Biochemist: The target is a lasso peptide biosynthesis B2 protein from a Xanthomonadales bacterium, possibly just one domain of it.

Its sequence is: MNWHEKLLALLLLPKARNHIVLINKELESKPYDELLNNTYNHPIKKQSLESIVKAYFWASRLLEKGSCLPRSIALFQHLRAVGYEVEHKFGVNKNDSKLAAHAWVEYNGNPLNESADLRKKFTVMD

The starting binder, a nanobody, is: QVQLQESGGGLVQAGGSLRLSCAASEHTGRIYAVGWFRQAPGKEREFVAAILLIIGSTYYADSVKGRFTISRDNAKRTQYLQMSSLKPEDTAVYYCAATSNPNDLALYENATYWGQGTQVTVSS

Backbone model:
Amino acid sequence: MNWHEKLLALLLLPKARNHIVLINKELESKPYDELLNNTYNHPIKKQSLESIVKAYFWASRLLEKGSCLPRSIALFQHLRAVGYEVEHKFGVNKNDSKLAAHAWVEYNGNPLNESADLRKKFTVMD
Amino acid sequence: QVQLQESGGGLVQAGGSLRLSCAASEHTGRIYAVGWFRQAPGKEREFVAAILLIIGSTYYADSVKGRFTISRDNAKRTQYLQMSSLKPEDTAVYYCAATSNPNDLALYENATYWGQGTQVTVSS
């Protein structure tokens, strides 16, 4: 990520943080499918994918670790609003004593800012 | 505060069936996942079944797949575990669990709420 993209990510950071907080609150009362279909009102279409992704992951670290669901929904809404064709994914990993879940965003089939072994660890749910 | 209360445990012969129920004592806001765990004496607690309420999907441990069915009545805030074709190795204390934490979508030892447990004993 180049320097101009890092600067844009820093400028987006407060908005990304507020967006994640809003989605976290909306998860208390709104269905998951409704949140994925909600329109995010953003007038600027010329934002770099890398800058948006970085802003949301930085904002999520400022709030709380493990905040994958509200982060991924907010990121999905923002990317879709500025014209990227993205998918929201939900996956499950289980073993003998545990069940874990993770939520993320994909662009052109590629998980955005996720570990390289994501698809090995989680089975994608539709 | 949510209190989870299990019921329906007991003694049953191998091959028999039981239905466990778990009811929440009061409304607590959004629940993201519900499920069942079990612990036999001298063993670690293990996952049995769960519903990820966000997407409505169900999941089962391999040892119970095809024999156990989890379901939920959202209006009653009650989940059920229908256990069929019971085996002596299913003998355990069964725990109901739920999470209200959107940062923890999974049911494991850090679930937000746990029930007190109900004994299931399967005789041969």

Where is the site?

Structural biologist: It spans helix residues such as Leu27 and Leu69, strand residues such as Phe90 and Leu99, and nearby loops. Both chains are numbered sequentially, without antibody numbering. All structures and outcomes here are predictions, and real binding may differ. Each trial is compared with the reference, the best design so far.

Biochemist: The first trial puts proline in place of the binder's Arg30 and methionine in place of Leu107. What happens?

Structural biologist: Arg30, in CDR1, hydrogen-bonds to the target's Leu27 backbone and touches Leu27 and Glu28. Leu107, in CDR3, pairs backbones with the target's Leu99. The mutations are expected to hurt. No reliable binding arrangement emerges, and this trial cannot separate their effects.

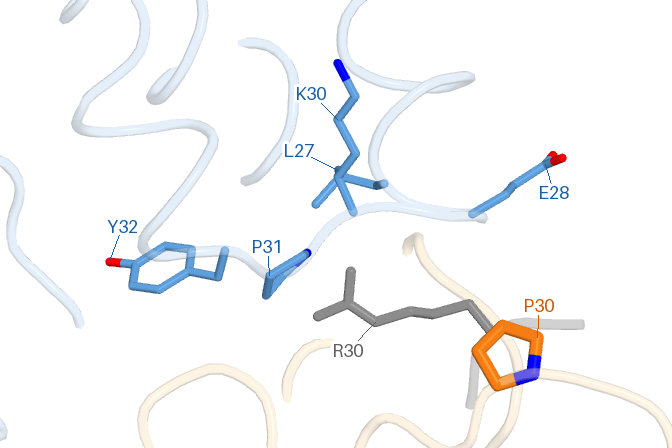
Proline in place of Arg30 near target Leu27 and Glu28, with the old side chain gray, the new orange and target residues blue. In every panel, a dashed line is a polar contact in that particular model; only those that persist from model to model count as bonds in the text.

Biochemist: And methionine in place of Leu107 alone?

Structural biologist: Leu107 again starts paired with the target's Leu99. The mutation is predicted to be deleterious, leaving the binder's placement uncertain. Methionine could make the same backbone bond, so the contacts don't explain this.

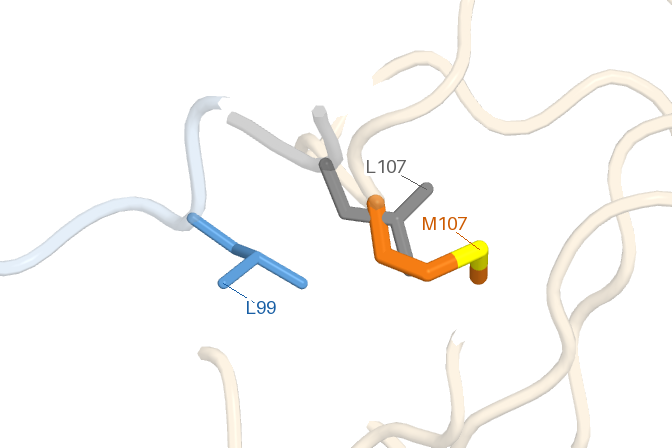
Methionine in place of Leu107, beside target Leu99.

Biochemist: What about methionine in place of Arg30, with lysine in place of Ile55?

Structural biologist: Arg30 bonds to the target's Leu27, while Ile55, in CDR2, rests against its Tyr32 and Phe90. Expect this pair to hurt. The complex is poorly defined, perhaps because methionine cannot replace arginine's hydrogen bond, or because lysine brings charge to an aromatic patch.

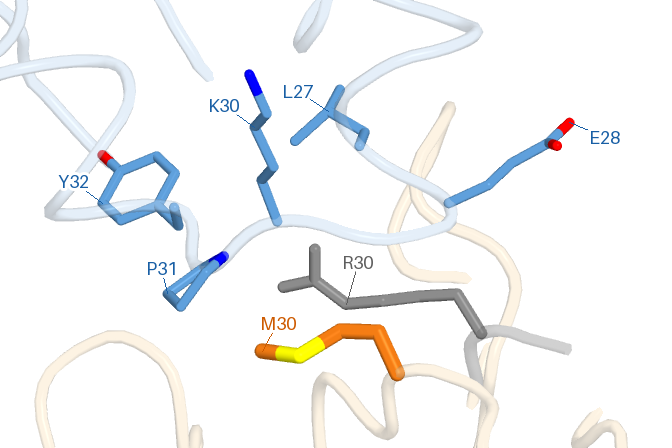
Methionine in place of Arg30, near target Leu27 and Glu28.

Biochemist: Phenylalanine in place of the binder's Tyr32, and serine in place of Ala106?

Structural biologist: That tyrosine touches the target's Leu69, and Ala106 its Ala100. Together the mutations are expected to help, and both enter the reference. Phe32 meets the target's Leu27, while Ser106 only grazes residues 99 to 101. A ring without a hydroxyl may suit the leucine surface, though neither mutation is isolated.

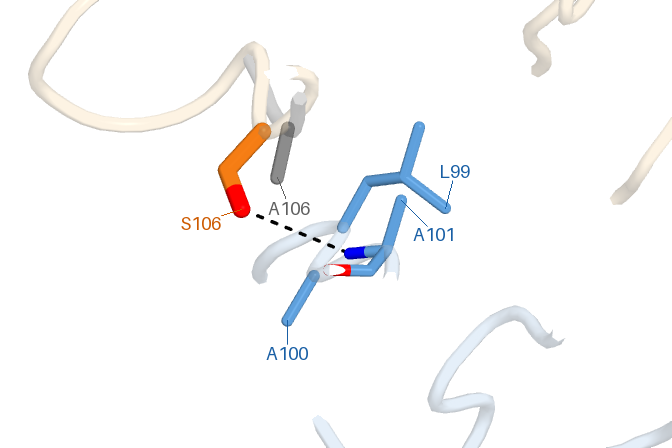
Serine in place of Ala106, near target Leu99, Ala100 and Ala101.

Biochemist: Valine in place of Ala50, and phenylalanine in place of Tyr59?

Structural biologist: In CDR2, Ala50 brushes the target's Leu99. Tyr59 covers its Val92, Lys94, Leu99 and Met125, and hydrogen-bonds to the Lys94 backbone. The pair is predicted to be neutral, so the reference stands. Val50 sits more firmly against Leu99, while Phe59 keeps the packing but loses the bond. Gains and losses may cancel.

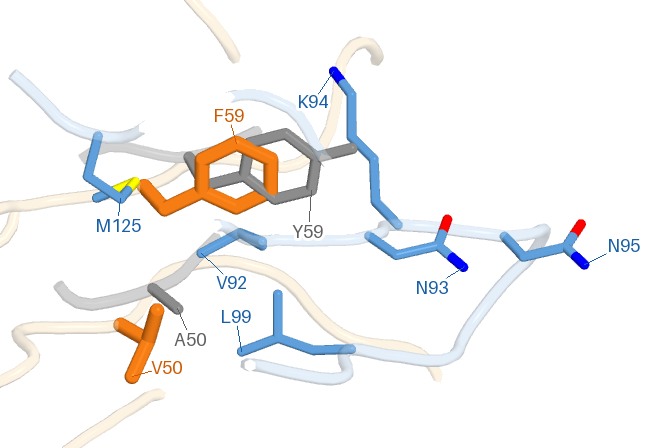
Phenylalanine in place of Tyr59 and valine in place of Ala50, near target Val92, Lys94, Leu99 and Met125.

Biochemist: How about glycine in place of Tyr108?

Structural biologist: This CDR3 tyrosine leans on the target's Lys98. Removing it is predicted to be beneficial, and Gly108 joins the reference. Glycine hardly reaches the target's Ser97 and Lys98, but the binder's framework Phe47 gains contact with Lys94. Less bulk or a more flexible backbone may let the binder settle.

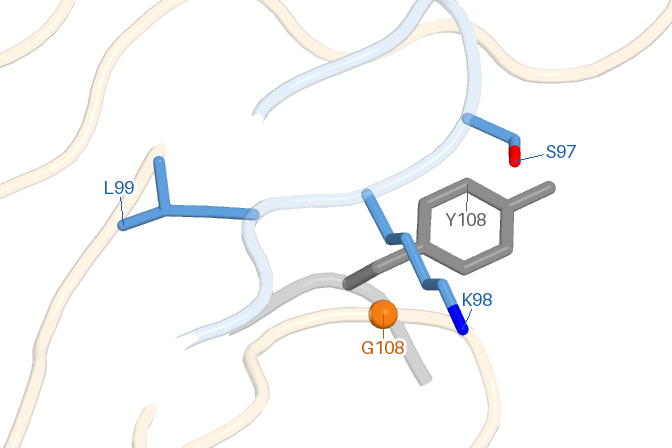
Glycine in place of Tyr108, near target Ser97 and Lys98.

Biochemist: Phenylalanine in place of Leu105, with lysine in place of Gly108?

Structural biologist: Leu105 nestles against the target's Leu69, Phe90 and Ala101, and Gly108 skims its Ser97 and Lys98. The prediction is neutral, and neither is kept. Phe105 additionally reaches the target's Cys68, His102 and Ala103, while Lys108 just brushes Lys98. There seems to be room for a ring, although lysine beside lysine could offset any gain.

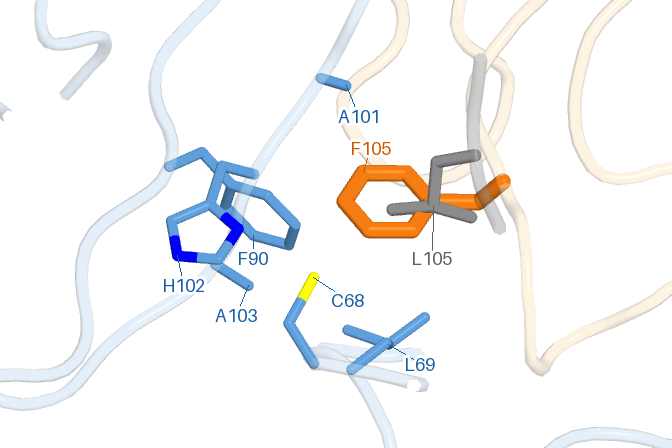
Phenylalanine in place of Leu105, among target Cys68, Leu69, Phe90 and Ala101.

Biochemist: Tryptophan in place of Tyr59, and serine in place of Gly108?

Structural biologist: Tyr59 lies over the target's Val92, Leu99 and Met125, while Gly108 makes only glancing contact. These mutations are expected to hurt. Trp59 trades Leu99 for the target's Thr123, Ser108 touches its Lys98, and the binder's Leu52 loses Ala101. The larger ring may fit poorly, though serine could contribute.

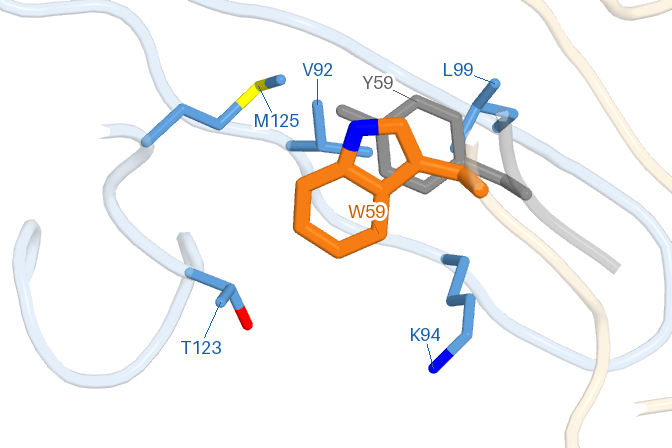
Tryptophan in place of Tyr59, near target Val92, Leu99, Thr123 and Met125.

Biochemist: Aspartate in place of Arg30, and methionine in place of Ile54?

Structural biologist: Arg30 now bonds to the target's Leu27 and Lys30 backbones and touches Glu28. Ile54, in CDR2, contacts the target's Tyr32 and Phe90. The combination is predicted to be strongly deleterious, with no dependable placement. Aspartate cannot donate those bonds and may repel Glu28, but methionine's share is unknown.

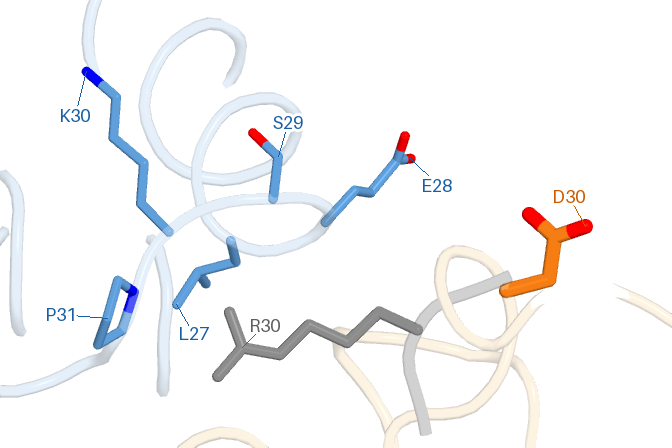
Aspartate in place of Arg30, near target Leu27, Glu28 and Lys30.

Biochemist: Leucine in place of Ala33, and serine in place of Thr112?

Structural biologist: Neither Ala33 in CDR1 nor Thr112 in CDR3 has a lasting target contact. The pair is expected to help greatly, and both are carried forward. Leu33 reaches the target's Leu99, as does the binder's Ala50, and the binder's Pro102 gains packing and a backbone bond with Leu69. Ser112 stays off the interface. Leucine plausibly fills a hydrophobic gap, but it is never tried alone.

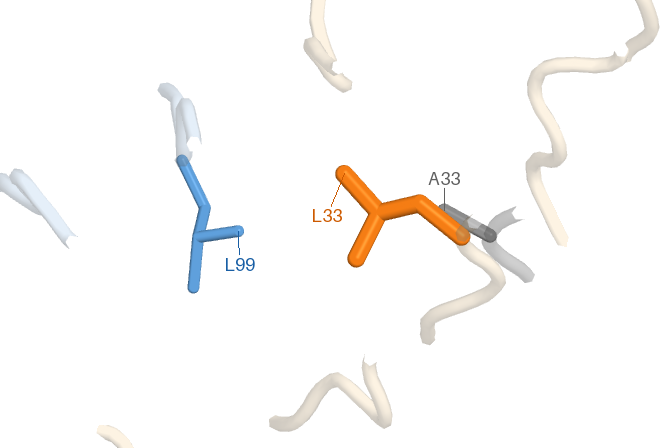
Leucine in place of Ala33, beside target Leu99.

Biochemist: Lysine in place of Arg30, with valine in place of Ile54?

Structural biologist: Arg30 makes its bonds to the target's backbone, and Ile54 touches the target's Tyr32, Leu69 and Phe90. Little change is predicted, so the reference stays. The lysine preserves arginine's contacts, suggesting that another long, positive donor can serve. Val54 loses Leu69.

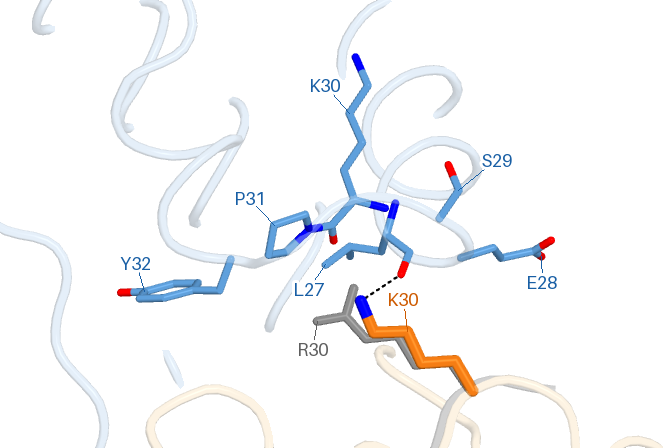
Lysine in place of Arg30, near target Leu27, Glu28 and Lys30.

Biochemist: Histidine in place of Asn103, and glutamate in place of Leu107?

Structural biologist: Asn103, in CDR3, hydrogen-bonds to the target's Asn24 and the backbones of Gly66 and Ser67. Leu107 pairs with its Leu99. This is expected to hurt badly. The binder shifts, leaving His103 faintly touching the target's Ser67 and Glu107 grazing its Asn93, Lys121 and Phe122. Both anchors are lost, and either mutation might be responsible.

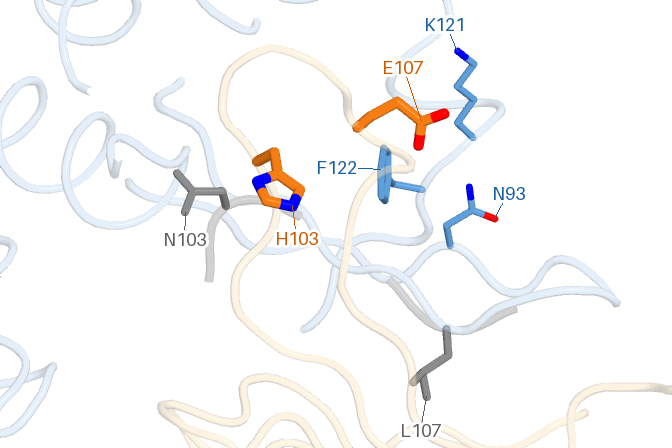
Histidine in place of Asn103 and glutamate in place of Leu107, with the old binder laid onto the new pose, near target Asn93, Lys121 and Phe122.

Biochemist: Valine in place of Ile54 by itself?

Structural biologist: Ile54 spans the target's Tyr32, Leu69 and Phe90. Shortening it is predicted to be neutral and is not kept. Valine retains both aromatic partners, so the Leu69 contact seems dispensable.

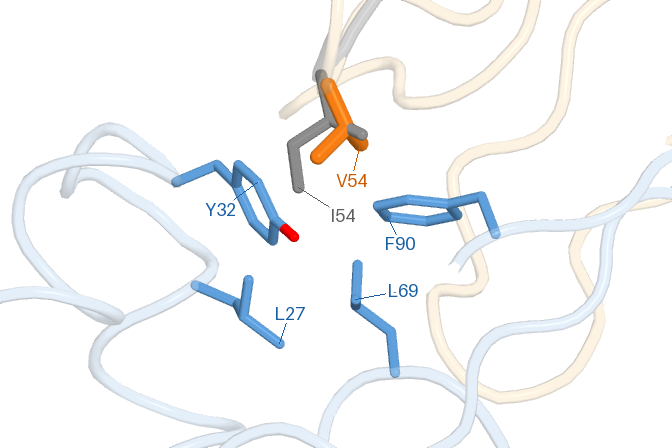
Valine in place of Ile54, near target Tyr32, Leu69 and Phe90.

Biochemist: And proline alone in place of Arg30?

Structural biologist: Arg30 bonds to the target's Leu27 and Lys30 and lies against Glu28. Proline is expected to hurt. It still touches Glu28 but makes neither bond, which probably explains the loss.

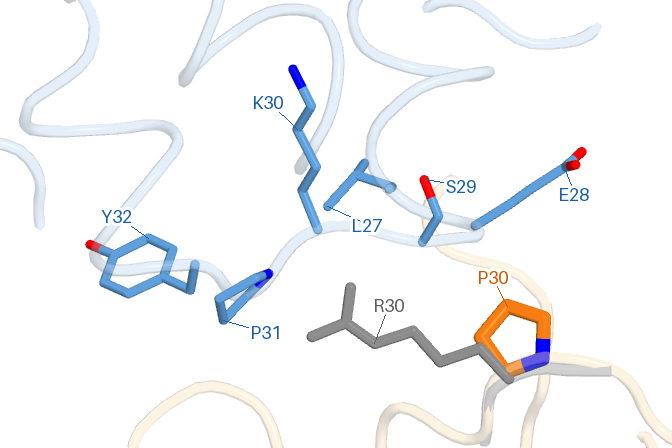
Proline in place of Arg30, near target Leu27, Glu28 and Lys30.

Biochemist: Valine in place of both Ile55 and Leu105?

Structural biologist: Ile55 contacts the target's Tyr32 and Phe90. Leu105 touches its Cys68 and Ala101, pairing backbones with the latter. The prediction is strongly deleterious. Val55 keeps its partners, but Val105 loses Cys68, and contacts elsewhere with the target's Leu27, Lys94 and Leu99 disappear. Shorter side chains may loosen the fit, though neither is isolated.

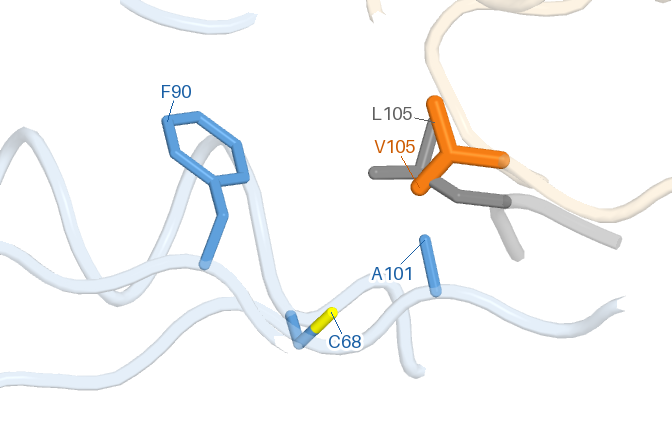
Valine in place of Leu105, near target Cys68, Phe90 and Ala101.

Biochemist: Which design is best overall?

Structural biologist: The one carrying Phe32, Leu33, Ser106, Gly108 and Ser112, which has a confidently modelled interface and is predicted to bind far better than the start.

Its sequence is: QVQLQESGGGLVQAGGSLRLSCAASEHTGRIFLVGWFRQAPGKEREFVAAILLIIGSTYYADSVKGRFTISRDNAKRTQYLQMSSLKPEDTAVYYCAATSNPNDLSLGENASYWGQGTQVTVSS

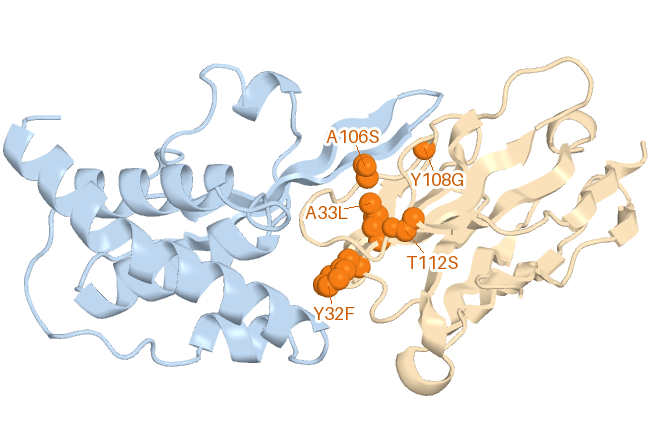
The final complex, with the target pale blue, the binder pale orange and side chains differing from the start as orange spheres.

Biochemist: So what does this target want?

Structural biologist: The predictions favor hydrophobic cover for its Leu27, Leu69, Phe90 and Leu99, supplied by the binder's Phe32, Leu33, Leu52, Ile54, Ile55, Tyr59, Pro102 and Leu105. Binder position 30 suits arginine or lysine, and glycine beats tyrosine at 108. The predictions also favor keeping Asn103's hydrogen bonds and the backbone pairing of Leu105 and Leu107. They disfavor proline at 30 and methionine at 107. With less certainty, since these come only in pairs, they disfavor methionine or aspartate at 30, lysine at 55, tryptophan at 59, histidine at 103, glutamate at 107, and shortening 55 and 105 together.